Side-chain replacements in a minibinder for a halobacterial UspA domain protein

The target is a UspA domain protein from Halobacteria.

Target sequence: MAVLAAVSGNKSPDDVVTVANNLAKAHGEELLVLHAISEESFEQRAESTDDYFRDDAVHDAKQVAQRIVKETLGNTDGVRLLGRIGTPASAILDTIEERNPTYIVIGSRKRTPVGKALLGSTTQSVMLHTDVPVVAVPEEE

Starting binder sequence: QKFSLREYPIVRKLEDDDGTVTVFAVIAGGITIYFRIDDSNEEEREREIERRRKRAEPVFRAILQ

Predicted starting complex, target first:
Amino acid sequence: MAVLAAVSGNKSPDDVVTVANNLAKAHGEELLVLHAISEESFEQRAESTDDYFRDDAVHDAKQVAQRIVKETLGNTDGVRLLGRIGTPASAILDTIEERNPTYIVIGSRKRTPVGKALLGSTTQSVMLHTDVPVVAVPEEE
Amino acid sequence: QKFSLREYPIVRKLEDDDGTVTVFAVIAGGITIYFRIDDSNEEEREREIERRRKRAEPVFRAILQ
Repeated sequence: MAVLAAVSGNKSPDDVVTVANNLAKAHGEELLVLHAISEESFEQRAESTDDYFRDDAVHDAKQVAQRIVKETLGNTDGVRLLGRIGTPASAILDTIEERNPTYIVIGSRKRTPVGKALLGSTTQSVMLHTDVPVVAVPEEE
Repeated sequence: QKFSLREYPIVRKLEDDDGTVTVFAVIAGGITIYFRIDDSNEEEREREIERRRKRAEPVFRAILQ
């Protein structure tokens, strides 16, 4: 059983990883850390680099996850690193299907909600398609 | 270390072509946990909210230590 952290790649160290690691340890579960490269980004790399294939993008995404985990936790011991091509929501949902995590941990904006505008688009897309709870960790401006 | 849970019952109803999903949130220490709940039966809705609140407590203890 596992806790899944999805990292945007824009922050390091990343509190998403810290929170997910604490949760995984408390429950005696594996920590999975996922980074996704968009289809658009893959296509741009493939156009600018000879012999750049989907497997290379998956590897590069996994390397982003590795760097963030190392910079946040000091090492990658006991952490499973995952890379995917897709939107954040699609990558998370594919990982849920394959790994069946008990929690999803993601970053969220620190903004006061207005009316019914509490959920980000990634959280909304995930919640529409799975019963797995989502832990939203605030990001600083 | 102690913390207080805050709740927002029914944070949002989400809709798509296949139906409507109800989301419930529990908040502590700036962190929010979102649960999908079954809103098709009013009696079971209250039980689900209580179960999710109880499920959230150990999560927050793990996170906010």

All structures and outcomes here are computed predictions, not measurements, and may not reflect real binding.

1. The first variant changes the binder's threonine 22 to alanine, in the third strand, and arginine 55 to threonine, in the helix. Neither original residue has a steady target contact. Binding is expected to increase relative to the starting design, and the variant becomes the incumbent. Ala22 makes no contact and Thr55 only grazes the target's Tyr103, which does little to explain the gain.

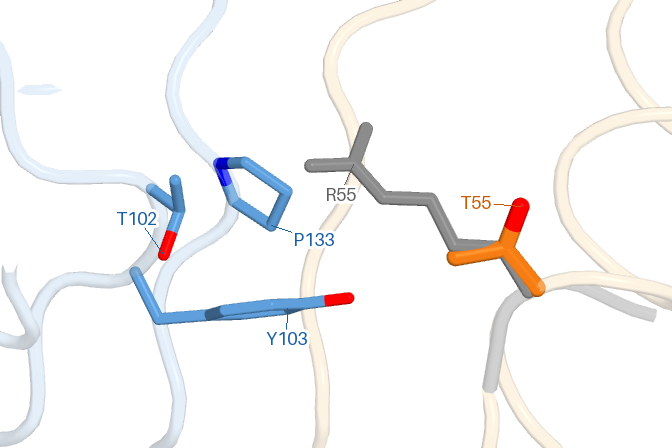
Arginine 55 to threonine beside target Thr102, Tyr103 and Pro133, with the old side chain gray, the new one orange and target residues blue. The close-ups each come from a single predicted structure, whose polar contacts are dashed; the text follows the consensus of the predictions, so the two can differ.

2. Valine 21 to serine, in the third strand, accompanies proline 58 to arginine, in the helix. Neither has a steady target contact in the incumbent. Predicted affinity increases, and both replacements are carried forward. The new residues also stay clear of the target, but binder Tyr34 gains a hydrogen bond to the backbone of target Leu118, while binder Tyr8 leaves target Val114. Removing a proline may regularize the helix, though neither replacement is tested alone.

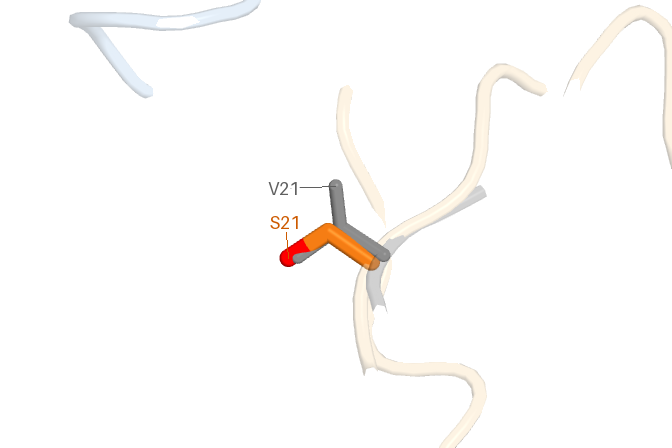
Valine 21 to serine, with no target residue near enough to draw.

3. Glycine 29 to proline alters a loop residue with no steady contact, and threonine 32 to asparagine alters a fourth-strand residue that shares a backbone hydrogen bond with target Ala136. Affinity appears far lower than the incumbent's in the prediction. Asn32 keeps that bond and Pro29 brushes target Arg111, but binder Arg36 loses its hydrogen bond to the backbone of target Met127. Proline may strain the loop, or asparagine may suit the strand less well than threonine.

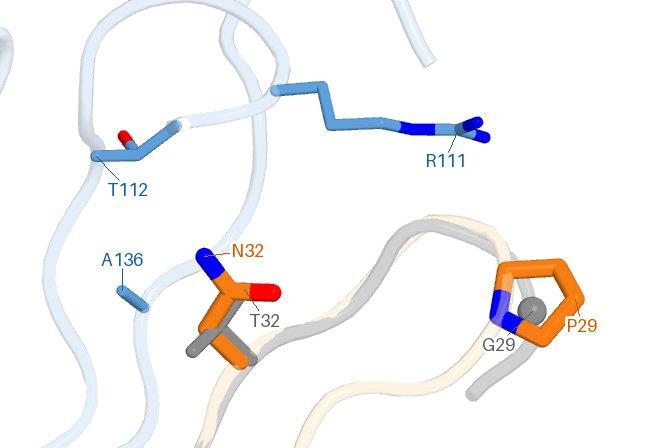
Threonine 32 to asparagine and glycine 29 to proline, with target Arg111, Thr112 and Ala136.

4. This variant changes tyrosine 8 to leucine and arginine 52 to asparagine. Tyr8, in the first strand, rests on target Leu118, and Arg52, in the helix, just reaches target Asp131. Binding is expected to stay about level, and the incumbent is retained. Leu8 only skims target Lys116 and Asn52 has no steady partner, suggesting that both original contacts are peripheral.

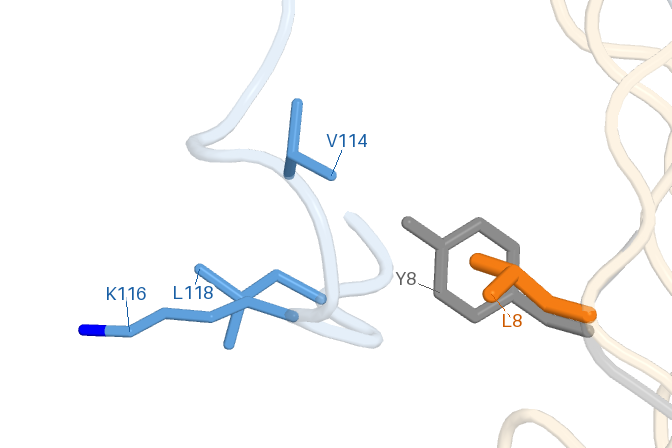
Tyrosine 8 to leucine, with target Val114, Lys116 and Leu118.

5. Leucine 14 to phenylalanine is paired with glycine 30 to alanine. Leu14, in the second strand, lies against target Leu128, and the loop residue Gly30 lightly touches target Ala136 and Pro138. Modelled affinity decreases. Phe14 still meets Leu128 and Ala30 settles on Pro138. Binder Tyr8 regains target Val114, but binder Tyr34 loses its hydrogen bond to target Leu118. The added bulk may disturb the fit, or the loop may need glycine's flexibility.

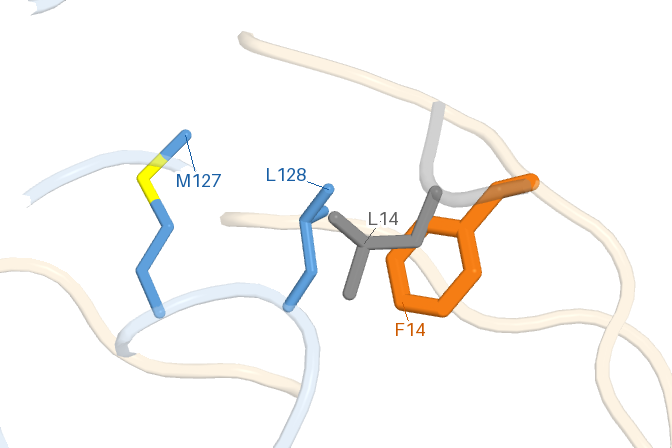
Leucine 14 to phenylalanine, with target Met127 and Leu128.

6. Threonine 32 to valine comes with isoleucine 63 to tryptophan. Thr32 pairs with the backbone of target Ala136, and Ile63, near the end of the binder's helix, nestles against Val19 and Leu23 of a target helix. Predicted affinity is far lower than the incumbent's. Val32 preserves the pairing, while Trp63 contacts target Asp15, Val19 and Pro138 and hydrogen-bonds to Asp15. The binder shifts, breaking the contact of its Val59 with target Tyr103 and the hydrogen bond from its Arg36 to target Leu128. The indole is probably too large to sit where isoleucine does.

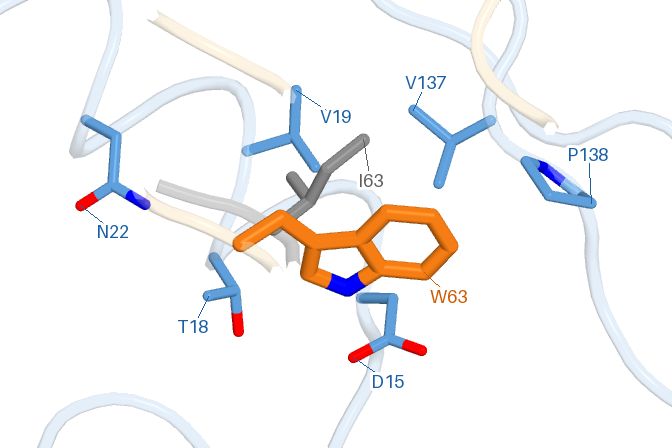
Isoleucine 63 to tryptophan, with the old binder overlaid on the new pose and target Asp15, Val19 and Pro138 among the residues drawn.

7. The replacements are isoleucine 33 to leucine and isoleucine 63 to glutamine. Ile33, in the fourth strand, contacts target Val135, and Ile63 covers target Val19 and Leu23. Binding is expected to fall far below the incumbent's. Leu33 meets target Tyr103 instead, and Gln63 keeps only Val19. The pose moves, and binder Tyr34 and Arg36 lose hydrogen bonds to the backbones of target Leu118 and Leu128, respectively. A polar amide is probably a poor cover for the aliphatic patch, and leucine's different branching may add to the cost.

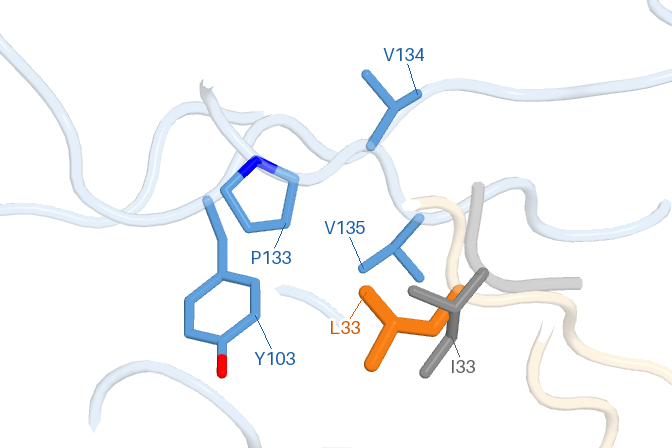
Isoleucine 33 to leucine, with target Tyr103, Pro133, Val134 and Val135.

8. Tyrosine 8 to phenylalanine joins isoleucine 63 to arginine, at the positions touching target Leu118 and the target's Val19 and Leu23, respectively. Computed affinity decreases sharply. Phe8 has no steady contact, and Arg63 keeps Val19 and forms a salt bridge with target Asp15 but gives up Leu23. The binder again shifts, losing the same hydrogen bonds as in variant 7. Since position 8 tolerates leucine in variant 4, arginine is the likelier cause, its ion pair apparently no substitute for a close hydrophobic fit.

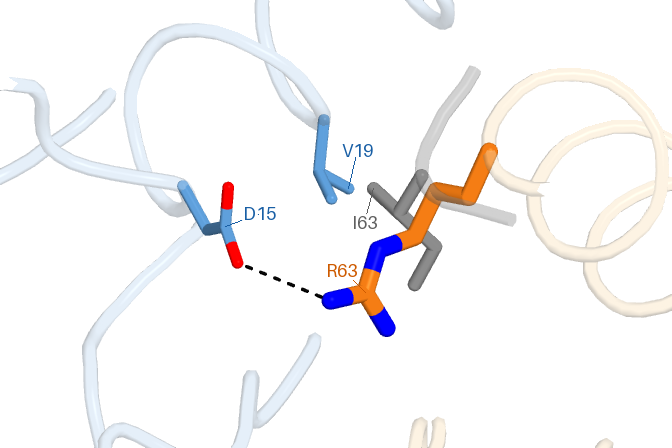
Isoleucine 63 to arginine, with the old binder overlaid on the new pose, beside target Asp15 and Val19.

9. This variant combines phenylalanine 35 to lysine, alanine 62 to serine and isoleucine 63 to valine. Phe35, in the fourth strand, lies on target Pro133. Ala62 grazes target Asn22, Leu23 and Ala26, and Ile63 contacts target Val19 and Leu23. Affinity is predicted to be far lower than the incumbent's. No reliable placement of the binder emerges, so new contacts cannot be assigned. Each replacement removes nonpolar surface, plausibly weakening the strand and helix contacts at once.

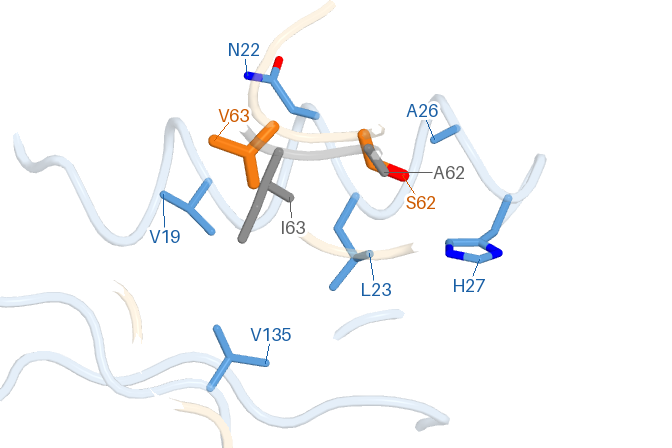
Isoleucine 63 to valine and alanine 62 to serine, near target Val19, Asn22, Leu23 and Ala26.

10. Arginine 12 to lysine and glutamate 15 to glutamine, both in the second strand, accompany isoleucine 63 to tryptophan. Arg12 lies along target Leu119 and Gln124 and hydrogen-bonds to the latter, Glu15 skims target Leu128, and Ile63 contacts target Val19 and Leu23. Binding is expected to decrease relative to the incumbent. Lys12 only brushes target Gly115 and Lys116, and Gln15 has no steady contact. Trp63 again reaches target Asp15 and Pro138 in a displaced pose. The resemblance to variant 6 points to tryptophan, although the contacts lost at position 12 may also matter.

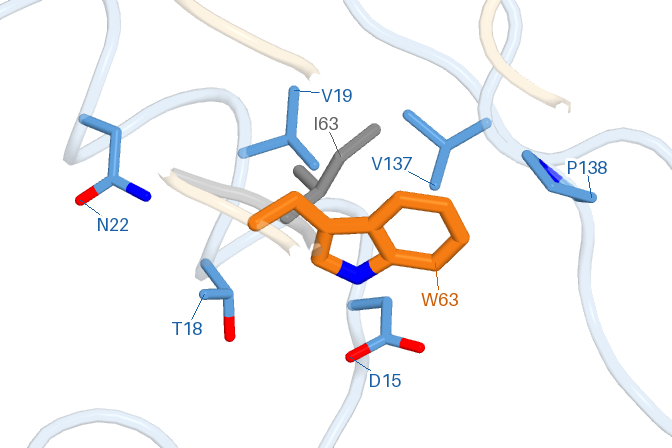
Isoleucine 63 to tryptophan, with the old binder overlaid on the new pose, near target Asp15, Val19, Val137 and Pro138.

11. Arginine 12 to methionine is combined with aspartate 18 to arginine, in a loop, and glutamate 44 to isoleucine, in the helix. Only Arg12 has steady target contacts, with Leu119 and Gln124. Predicted affinity increases, and this variant becomes the incumbent. Met12 keeps both partners without the hydrogen bond, binder Val11 now also meets Leu119, and Arg18 and Ile44 remain off the interface. A flexible, uncharged chain may suit the leucine better than arginine does, but the gain belongs to the three replacements together.

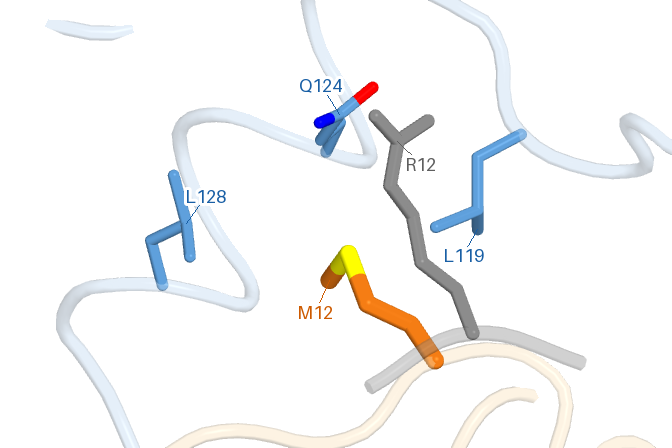
Arginine 12 to methionine, with target Leu119, Gln124 and Leu128.

12. Tyrosine 8 to methionine is paired with methionine 12 to isoleucine. Tyr8 now has no steady contact, whereas Met12 lies across target Leu119 and Gln124. Modelled affinity is far lower than the incumbent's. Neither new residue holds on to the target. Binder Arg36 adds contacts with target Met127 and Thr130, but binder Val11, Leu14 and Ile63 lose target Leu119, Leu128 and Leu23, respectively. Hydrophobicity alone seems insufficient at position 12, where isoleucine may lack the reach or shape of methionine.

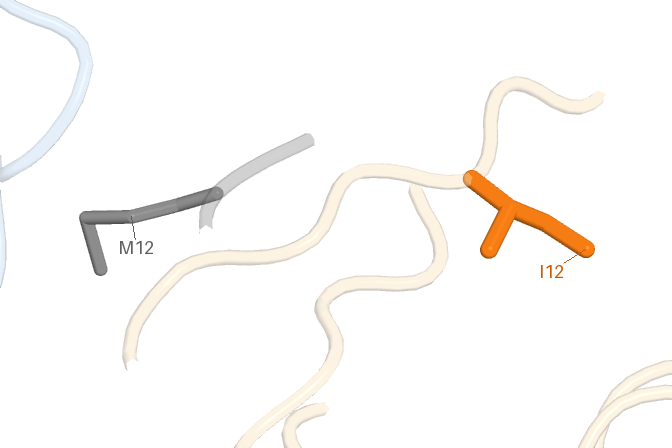
Methionine 12 to isoleucine, with the old binder overlaid on the new pose and no target residue near enough to draw.

13. This variant changes glycine 30 to tyrosine and valine 59 to tryptophan. Gly30 grazes target Ala136 and Pro138, and the helix residue Val59 sits against target Leu23 and Tyr103. Binding is expected to drop steeply relative to the incumbent. Tyr30 contacts target Val19 and Pro138, and Trp59 adds target His27 to the existing partners. Binder Ile31 gains target Val135 and Val137, while binder Val11 loses target Leu119. The added contacts do not explain the decline, though the large rings may crowd the interface or strain the binder.

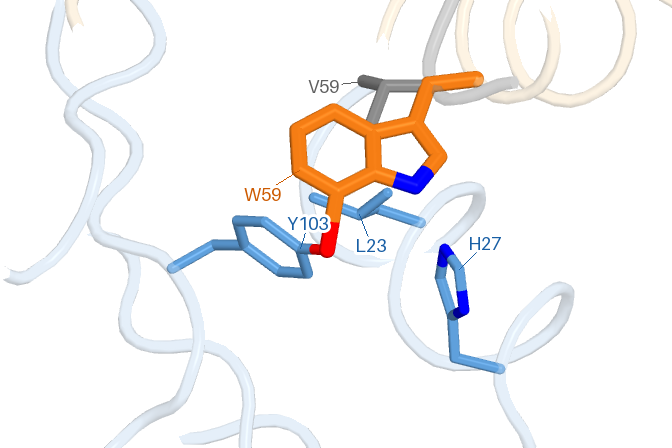
Valine 59 to tryptophan, with target Leu23, His27 and Tyr103.

14. Alanine 25 to glutamate, in the third strand, accompanies isoleucine 31 to glutamate and isoleucine 33 to threonine, in the fourth. Ala25 has no steady contact, Ile31 lightly touches target Val19 and the stretch from Val135 to Pro138, and Ile33 rests on target Val135. Computed affinity decreases greatly. The binder has no dependable position on the target. Charged and polar groups are probably costly to bury against this nonpolar surface, and Glu25 might also disturb the fold.

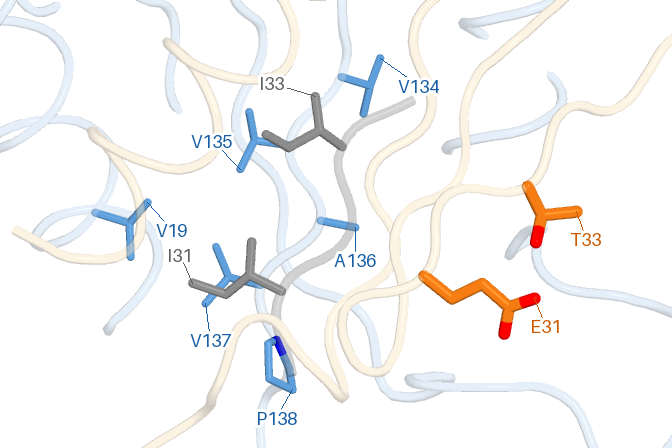
Isoleucine 31 to glutamate and isoleucine 33 to threonine, overlaid on the earlier design's pose, with target Val19 and Val134 through Pro138.

15. Isoleucine 31 to arginine and isoleucine 33 to glutamine alter the same two residues facing target Val135 and its neighbours. Affinity is predicted to be far lower than the incumbent's. Once more, no trustworthy bound arrangement results. With a similar outcome for either charge at position 31, the likely problem is the loss of hydrophobic character across the pair.

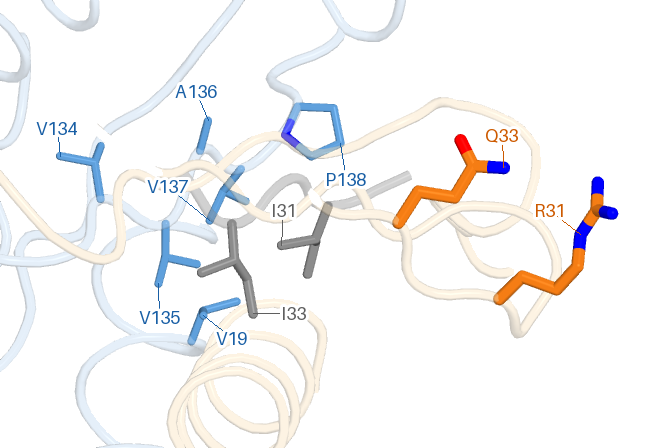
Isoleucine 31 to arginine and isoleucine 33 to glutamine, overlaid on the earlier design's pose, with target Val19 and Val134 through Pro138.

16. Leucine 14 to methionine is paired with tyrosine 34 to lysine. Leu14 contacts target Leu128. Tyr34, in the fourth strand, spans target Leu119, Thr123, Met127, Val134 and Ala136, and shares a backbone hydrogen bond with Val134. Binding is expected to decrease greatly relative to the incumbent. Lys34 keeps the backbone bond but otherwise touches only Leu119 and Met127. Met14 makes no steady contact, and binder Val11 and Met12 lose their partners. A slender, charged chain probably cannot fill the mostly nonpolar hollow that the ring occupies.

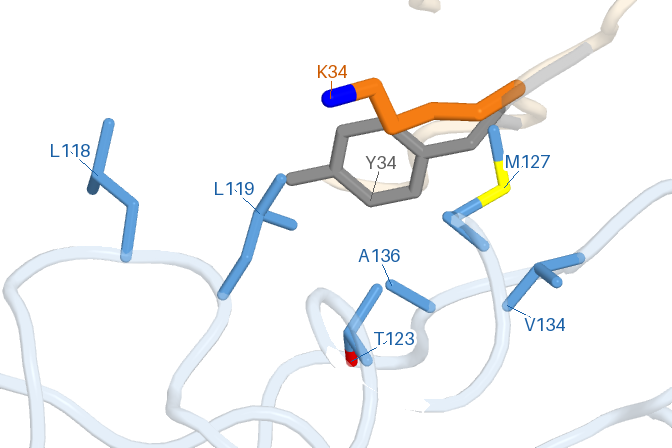
Tyrosine 34 to lysine, with target Leu118, Leu119, Thr123, Met127, Val134 and Ala136.

17. The replacements are valine 11 to threonine, leucine 14 to lysine and tyrosine 34 to isoleucine. Val11 and Leu14, in the second strand, contact target Leu119 and Leu128, respectively, and Tyr34 occupies the hollow beside target Met127. Predicted affinity decreases. Thr11 merely grazes target Val114, and Lys14 just reaches Leu128. Ile34 retains only Met127 and the backbone bond to target Val134. Isoleucine seems to offer suitable chemistry but too little surface, though the two polar replacements may share in the loss.

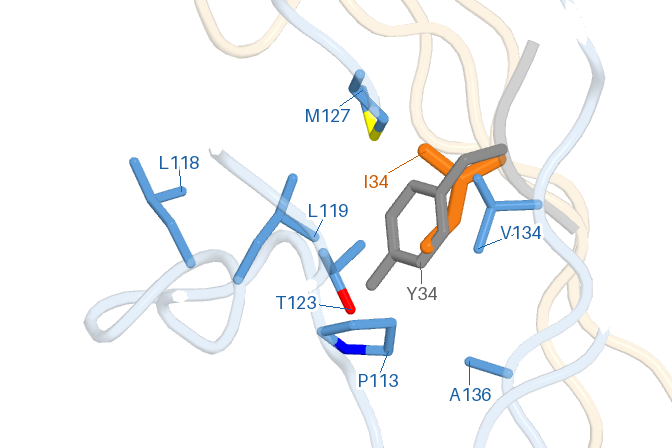
Tyrosine 34 to isoleucine, with target residues including Leu119, Thr123, Met127, Val134 and Ala136.

The best design overall is variant 11, which carries Met12, Arg18, Ser21, Ala22, Ile44, Thr55 and Arg58. It is predicted to bind far better than the starting design, with a confidently modelled interface.

Final binder sequence: QKFSLREYPIVMKLEDDRGTSAVFAVIAGGITIYFRIDDSNEEIREREIERRRKTAERVFRAILQ

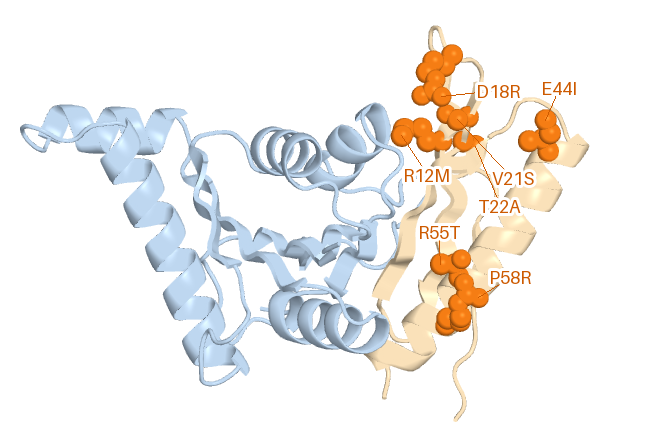
The final complex, with the target pale blue, the binder pale orange and side chains that differ from the start as orange spheres.

Against this target, the predictions favor a binder strand that pairs with a target strand and has hydrophobic support on both sides. Binder Thr32 and Tyr34 make backbone hydrogen bonds to target Ala136 and Val134, and the Tyr34 ring provides a broad surface against target Leu119, Thr123 and Met127. Nonpolar side chains are favored at binder positions 31, 33 and 35, along the target's Pro133 to Pro138. Binder Arg36 supplies the polar anchor, with a salt bridge to target Asp131 and hydrogen bonds to the backbones of target Met127 and Leu128.

On one flank, the predictions favor a long, flexible residue such as methionine at binder position 12, with binder Val11, Leu14 and Val23 covering target Leu119, Leu128 and Met127. On the other, they favor compact aliphatic residues, binder Val59 and Ile63, against target Val19, Leu23 and Tyr103.

They disfavor polar or charged side chains at binder positions 31 and 33, loss of the ring at 34, and bulky or polar residues at 63, even those that reach target Asp15. Proline at 29 and larger residues at 30 or 59 also appear only in variants predicted to bind less well. Because every replacement is tested alongside others, these preferences are inferences, best supported where different variants agree.